The target was the cystatin domain-containing protein of Sander lucioperca.

Target sequence: MYYVPATEEIQEICDQVKPQVEKKTGKYYVEFIANEYRRQYGADGINYLIKVHVAETDYIHVEVLQDLKEKVSLINVKEHQTKQSLIVPF

Starting nanobody, numbered sequentially along the chain: EVQLVESGGGLVQPGGSLTLSCAASGFTFIPNVMAWYRQAPGKKRELVAGISDGGLTFYMDSVKGRFTISRDNAKNSVYLQMNSLRAEDTAVYYCAAIVYDGGDSFVYWGQGTLVTVSS

Modelled complex:
């Protein structure tokens, strides 16, 4: 099991896209805590894949692009994940 | 140089079966995840199935019970057994190898193999 715990920086990225995630899923999240992450560097910037804890046993995976101007935008969301779910590219 | 070479695609009737193979070379270690993605014309690429170096598997919902992913670490190969094929399974299937280095991930892609399920 290979775990990379989220940092304050990763949580800040999550907080920036939280409204976009809520719009896409149609849910309001009282808890939105980044748990672990991976990042992938590319020509368009940095792609973050973040496991977010949203309820006691419920996790989601959030894909975020931080572009070359450091603008953060939501790319995708995968719901109904668990603590043990692997973070892999969508 | 890392290479991923897919094989096994082709034309099959609905309800039929195919086995896709992917041989990976050029890695100095076993990739952390081997996976199959697919992309139909005009659609987004989607993860079909994946398998970790420890044998943990995962599948998209629409293929569960029909597709089986497996991995041969000695040959550095990954396979996708596709049963009960449907027209909506028609796509180019891509093999992917995913390597983790700390918080960084690196994805290596094959060129793809076409699967066509004729109605």
């Amino acid at each position: 099991m290979y775990y990379v715990p989220a940092t304050e920086e990763i949580q800040e990225i999550c907080d920036q896209v939280k409204p976009q995630v809520e719009k896409k899923t149609g849910k309001y999240y009282v808890e939105f805590i980044a748990n672990e992450y991976r990042r992938q560097y590319g020509a368009d910037g940095i792609n973050y894949l973040i496991k977010v804890h949203v309820a006691e046993t419920d996790y989601i995976h959030v894909e975020v692009l931080q572009d070359l101007k450091e603008k953060v935008s939501l790319i995708n969301v995968k719901e109904h994940q668990t603590k043990q779910s692997l973070i892999v590219p969508f | 140089e890392v290479q991923l070479v897919e094989s096994g695609g082709g034309l099959v009737q609905p309800g039929g079966s195919l086995t896709l193979s992917c041989a990976a070379s050029g890695f100095t270690f076993i990739p952390n995840v081997m996976a199959w993605y697919r992309q139909a014309p005009g659609k987004k690429r989607e993860l079909v199935a994946g398998i970790s170096d420890g044998g943990l598997t995962f599948y998209m919902d629409s293929v569960k019970g029909r597709f089986t992913i497996s991995r041969d670490n000695a040959k550095n190969s990954v396979y996708l057994q596709m049963n009960s094929l449907r027209a909506e399974d028609t796509a180019v299937y891509y093999c992917a190898a995913i390597v983790y280095d700390g918080g960084d991930s690196f994805v290596y892609w094959g060129q793809g193999t076409l699967v066509t399920v004729s109605s």

Every structure and binding outcome here came from computational prediction, and none was measured in an experiment.

## Mutant 1: Leu56Ser

We begin in the binder's CDR2, where Leu56 rested against target Leu86. The substitution Leu56Ser was predicted to be tolerated, with no real gain, so the starting design remained the reference, our best design so far. Serine made no lasting contact with the target, which suggests that the leucine had contributed little.

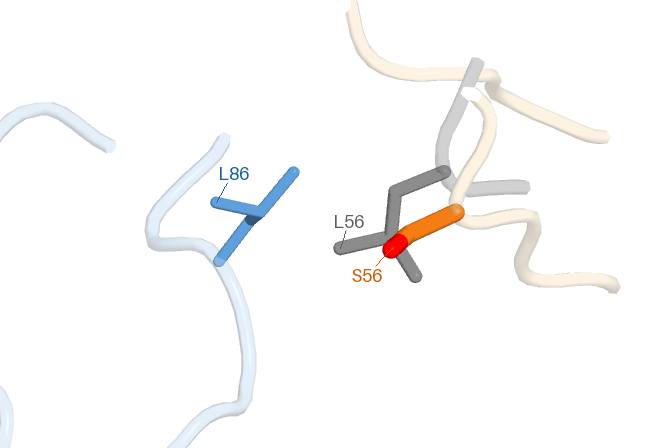
Leu56Ser beside target Leu86, with the old side chain in gray, the new one in orange and the target in blue. Only one of the repeated predictions is pictured each time, with dashes for its possible hydrogen bonds; the text follows the consensus of the predictions, so the two can differ.

## Mutant 2: Ile98Asn

In CDR3, Ile98 lay against target Val88 and Pro89, and Ile98Asn put a polar amide in its place. This was predicted to weaken binding and was dropped. The mutant could not be placed on the target with confidence, but asparagine is plausibly a poor partner for those nonpolar side chains.

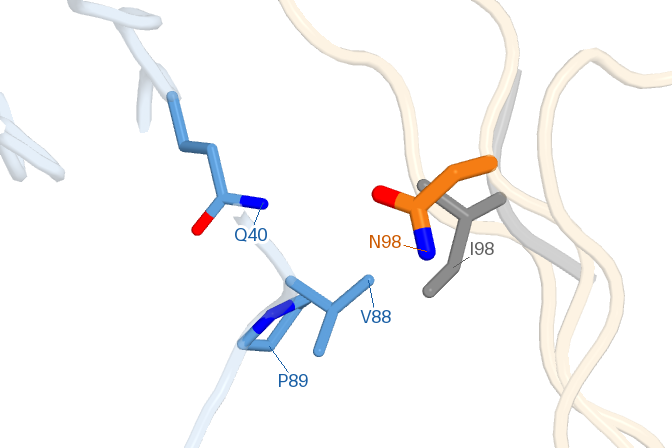
Ile98Asn with target Gln40, Val88 and Pro89.

## Mutant 3: Ile98Pro

Ile98Pro replaced the same isoleucine, next to target Val88 and Pro89, with a nonpolar ring. The prediction was severely damaging, and the reference stood. No reliable binding arrangement emerged. Proline restricts the backbone and lacks an amide hydrogen, so it may have distorted the base of CDR3 as well as removing the isoleucine's packing.

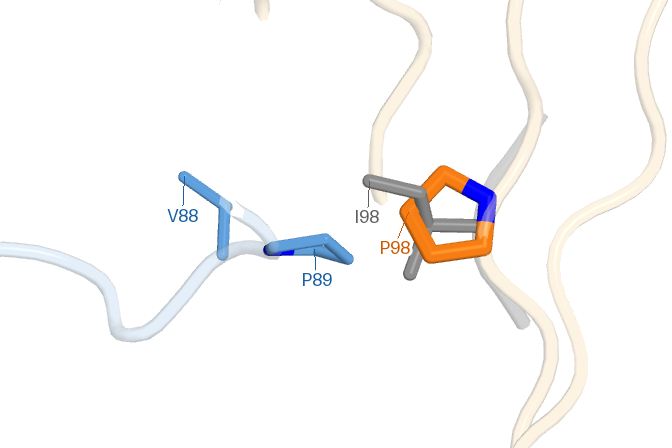
Ile98Pro laid onto the reference's pose, with target Val88 and Pro89.

## Mutant 4: Gly102Pro

Further along CDR3, the backbone of Gly102 formed a hydrogen bond with target Arg38. Gly102Pro was predicted to weaken binding greatly, so glycine stayed. The modelled complex was too uncertain to show new contacts. Perhaps this part of the loop needs a backbone shape that glycine can adopt and proline cannot.

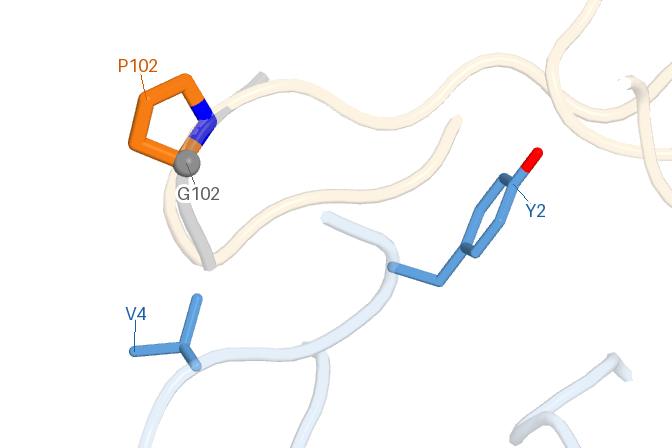
Gly102Pro shown with target Tyr2 and Val4.

## Mutant 5: Leu56Tyr

Back in CDR2, Leu56Tyr exchanged the leucine touching target Leu86 for an aromatic residue. It was predicted to strengthen binding, and this mutant became the reference. Tyrosine also leaned on target Leu86. Its broad ring may have covered that side chain better, although the unchanged partner leaves the reason uncertain.

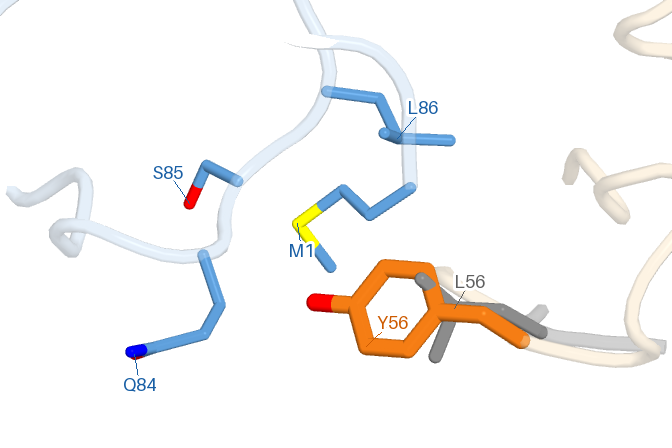
Leu56Tyr with target Met1, Gln84, Ser85 and Leu86.

## Mutant 6: Asn32Pro

In the new reference, Asn32 of CDR1 sat against target Tyr2. Predicted binding weakened with Asn32Pro, and the substitution was set aside. Proline kept no stable contact with the target. The cost may have come from constraining the CDR1 backbone more than from losing that particular contact.

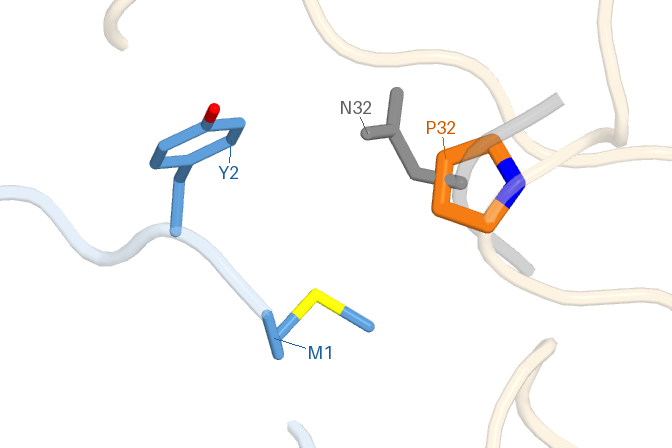
Asn32Pro alongside target Met1 and Tyr2.

## Mutant 7: Ile98Tyr

Ile98Tyr brought a large ring to the CDR3 position that touched target Val88 and Pro89. It was predicted to be damaging and was not kept.

Tyrosine reached target Pro89 but no longer Val88. Elsewhere, binder Tyr37 lost its packing on target Pro89, binder Asp53 its hydrogen bond to target Tyr2, and binder Tyr100 its hydrogen bond to the backbone of target Ile87. Such scattered losses suggest that the extra bulk shifted the interface.

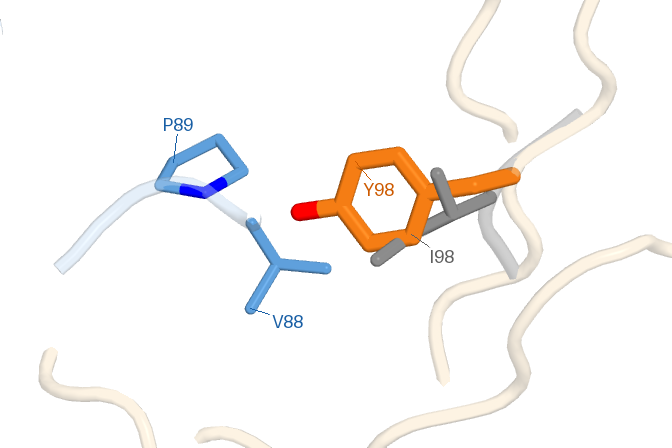
Ile98Tyr with target Val88 and Pro89.

## Mutant 8: Ile98His

Ile98His offered target Val88 and Pro89 a smaller, more polar ring than tyrosine in place of the isoleucine. Binding was predicted to weaken, leaving the reference unchanged.

Histidine touched only target Pro89. Binder Leu47 and Val107 gained contacts with target Phe90 and Gln40, respectively, but binder Asn32 and Asp53 let go of target Tyr2, and binder Tyr37 stopped packing against target Pro89. Taken together, the substitutions at position 98 suggest that a branched aliphatic side chain best matched this nonpolar patch.

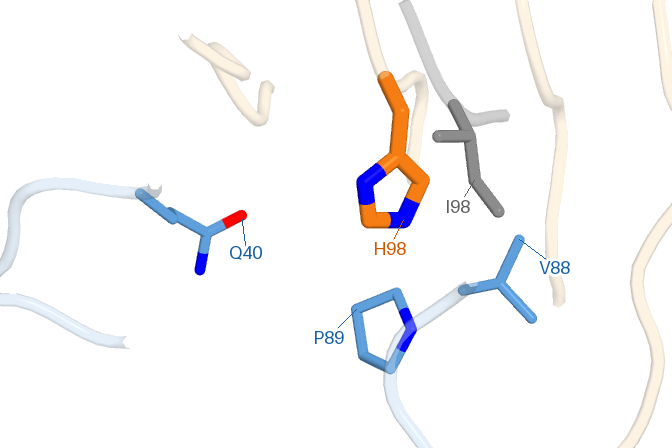
Ile98His with target Gln40, Val88 and Pro89.

## Mutant 9: Ser105Leu

Ser105 in CDR3 hydrogen-bonded to the backbone of target Arg39 through both its own backbone and its hydroxyl. Ser105Leu, which removed that hydroxyl, was predicted to strengthen binding greatly, and it joined Tyr56 in the reference.

Leucine preserved the backbone pairing and nestled against target Arg38, Gln40, Ile87 and Pro89. It probably filled space that serine had left open, burying enough surface to outweigh the lost hydrogen bond. Even arginine and glutamine have nonpolar stretches on which a leucine can rest.

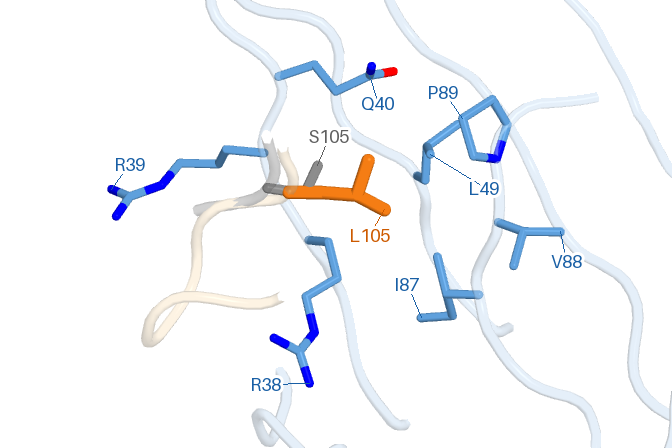
Ser105Leu among target Arg38, Arg39, Gln40, Leu49, Ile87, Val88 and Pro89.

## Mutant 10: Phe58Gln

Phe58 in CDR2 contacted target Val88 in this reference. Phe58Gln left predicted binding about the same, and phenylalanine was retained.

Glutamine hydrogen-bonded to the backbone of target Leu86. Binder Val33 picked up target Leu86 and binder Tyr56 reached target Gln84, while binder Asn32 and Asp53 lost contacts with target Tyr2. The gains and losses seem to have balanced.

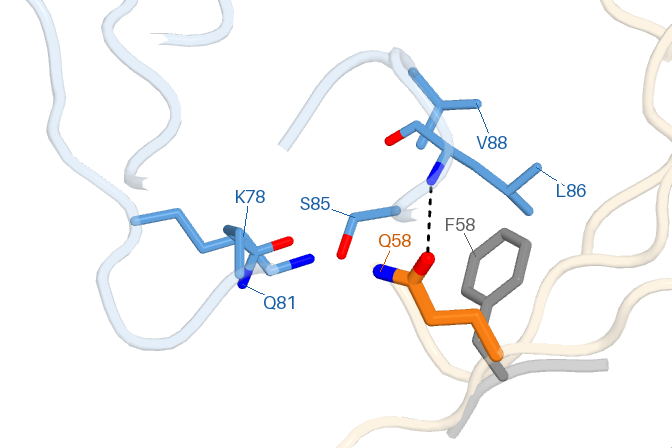
Phe58Gln with target Lys78, Gln81, Ser85, Leu86 and Val88.

## Mutant 11: Asn32Tyr

Asn32Tyr enlarged the CDR1 residue that lay against target Tyr2 and hydrogen-bonded to it through the backbone. The substitution was predicted to be neutral, so the reference stood. Tyrosine only grazed target Met1, and binder Val33 lost touch with target Val88. The contact with target Tyr2 thus appeared dispensable here, consistent with a backbone explanation for proline's earlier cost.

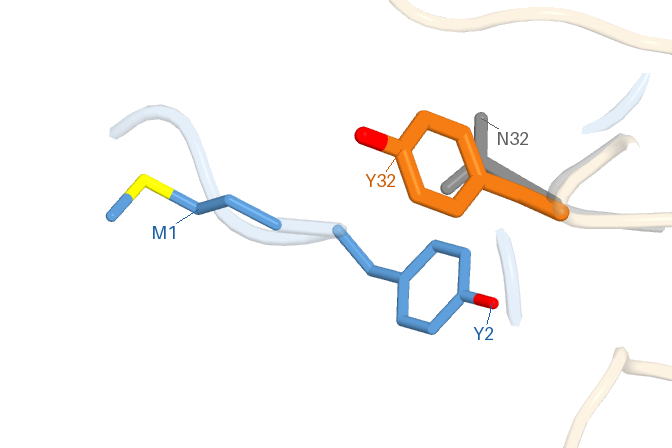
Asn32Tyr near target Met1 and Tyr2.

## Mutant 12: Tyr56Ser

Tyr56Ser removed the CDR2 ring that covered target Leu86. This was predicted to be tolerated, though it was not carried forward.

Serine found no steady partner, and binder Asn32, Asp53 and Tyr100 all lost contacts with target Tyr2. The contacts do not explain why tyrosine helped earlier yet could now be spared. Possibly Leu105 had made the interface less dependent on CDR2.

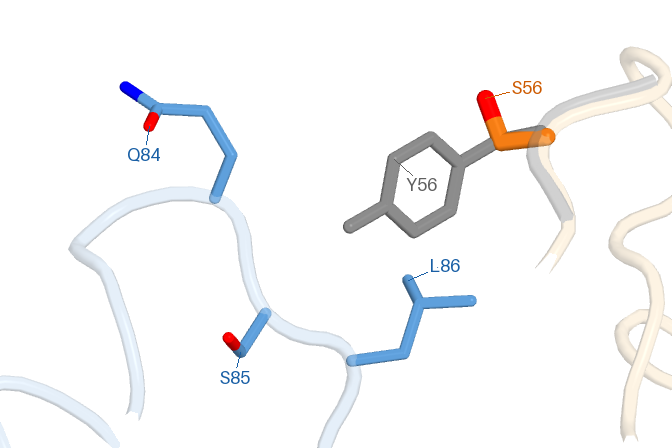
Tyr56Ser with target Gln84, Ser85 and Leu86.

## Mutant 13: Gly103Pro

Gly103 in CDR3 shared a backbone-to-backbone hydrogen bond with target Arg39. Gly103Pro was predicted to be advantageous and entered the reference.

Proline kept that bond and added packing against target Tyr37 and Arg39, although binder Asp104 lost contact with target Tyr41. The added surface, a less flexible loop, or both may account for the gain. Compare binder position 102: neighbouring glycines responded to proline in opposite ways.

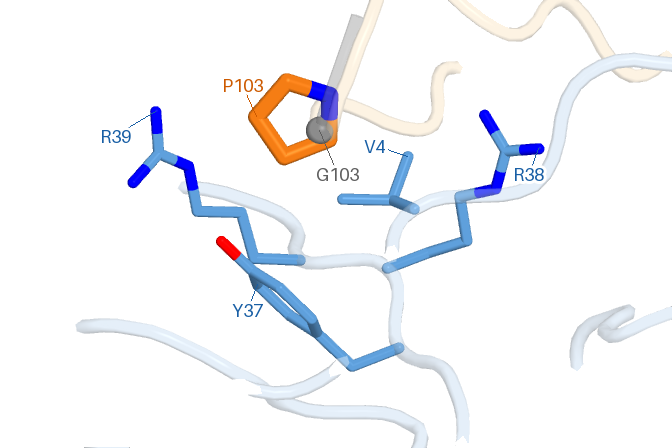
Gly103Pro with target Val4, Tyr37, Arg38 and Arg39.

## Mutant 14: Asp104Thr

Asp104 in CDR3 formed a salt bridge with target Arg39, and Asp104Thr took away its charge. Little change in binding was predicted, and aspartate stayed. Threonine settled against target Tyr41 instead. That contact may have compensated, or the salt bridge may have been worth little, as is common when water competes for the charges.

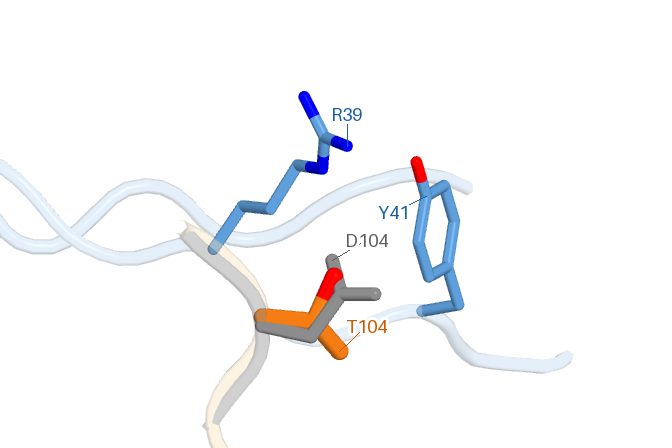
Asp104Thr with target Arg39 and Tyr41.

## Mutant 15: Tyr56Ser

Tyr56Ser was next made in the reference containing Pro103, where the CDR2 tyrosine still met target Leu86. Predicted binding neither strengthened nor weakened appreciably, and tyrosine was kept. Serine again had no persistent contact, supporting the idea that this packing was optional in designs carrying Leu105.

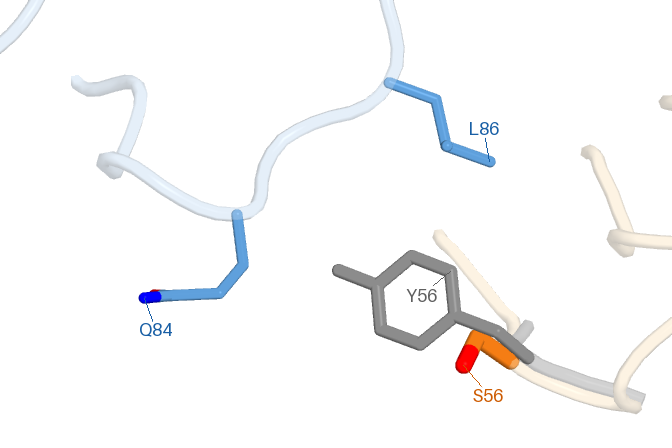
Tyr56Ser beside target Gln84 and Leu86.

## Mutant 16: Pro103Ala

Pro103 in CDR3 touched target Tyr37 and Arg39 and paired with the latter's backbone. Pro103Ala was predicted to be tolerated without advantage, so proline remained. Alanine held the backbone bond and the contact with target Tyr37 but gave up the packing on target Arg39. A methyl group therefore seemed sufficient, and the earlier gain probably did not require proline's ring.

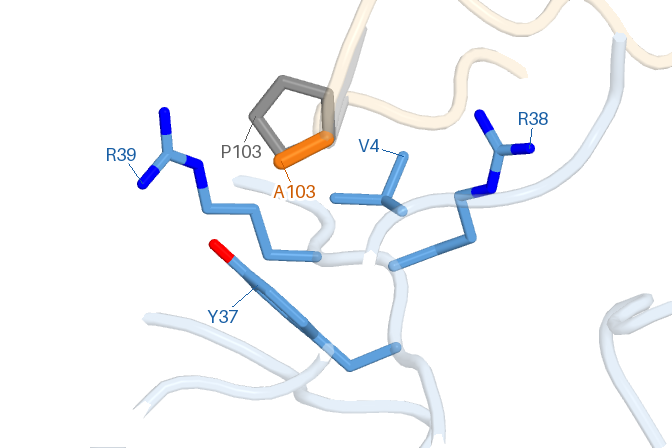
Pro103Ala with target Val4, Tyr37, Arg38 and Arg39.

## What the predictions favored

The best design overall carried Leu56Tyr, Gly103Pro and Ser105Leu. It was predicted to bind far better than the starting nanobody, and its interface was modelled with confidence.

Final sequence: EVQLVESGGGLVQPGGSLTLSCAASGFTFIPNVMAWYRQAPGKKRELVAGISDGGYTFYMDSVKGRFTISRDNAKNSVYLQMNSLRAEDTAVYYCAAIVYDGPDLFVYWGQGTLVTVSS

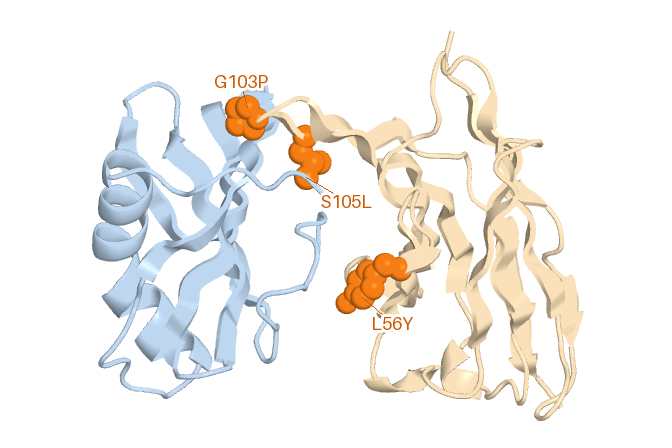
The whole final complex, with the target in pale blue, the binder in pale orange and the side chains that differ from the start as orange spheres.

The predictions favored a binder whose CDR3 pairs with the target's strand at Arg39 and covers the nearby nonpolar loop from Ile87 to Pro89. On the binder, that meant isoleucine at 98, against target Val88 and Pro89, and leucine at 105, bridging strand and loop. It also meant keeping glycine at 102 and placing a compact side chain, proline or alanine, at 103 against target Tyr37. Binder Val33, Tyr37, Tyr100 and Val107 also made contacts, but their preferences were not tested.

Other binder positions were more forgiving. Tyrosine at 56 helped initially but was later replaceable by serine, and neither the ring at 58 nor the charge at 104 appeared essential. The predictions argued against proline at 32 and especially at 98 or 102, and against polar or aromatic replacements for Ile98.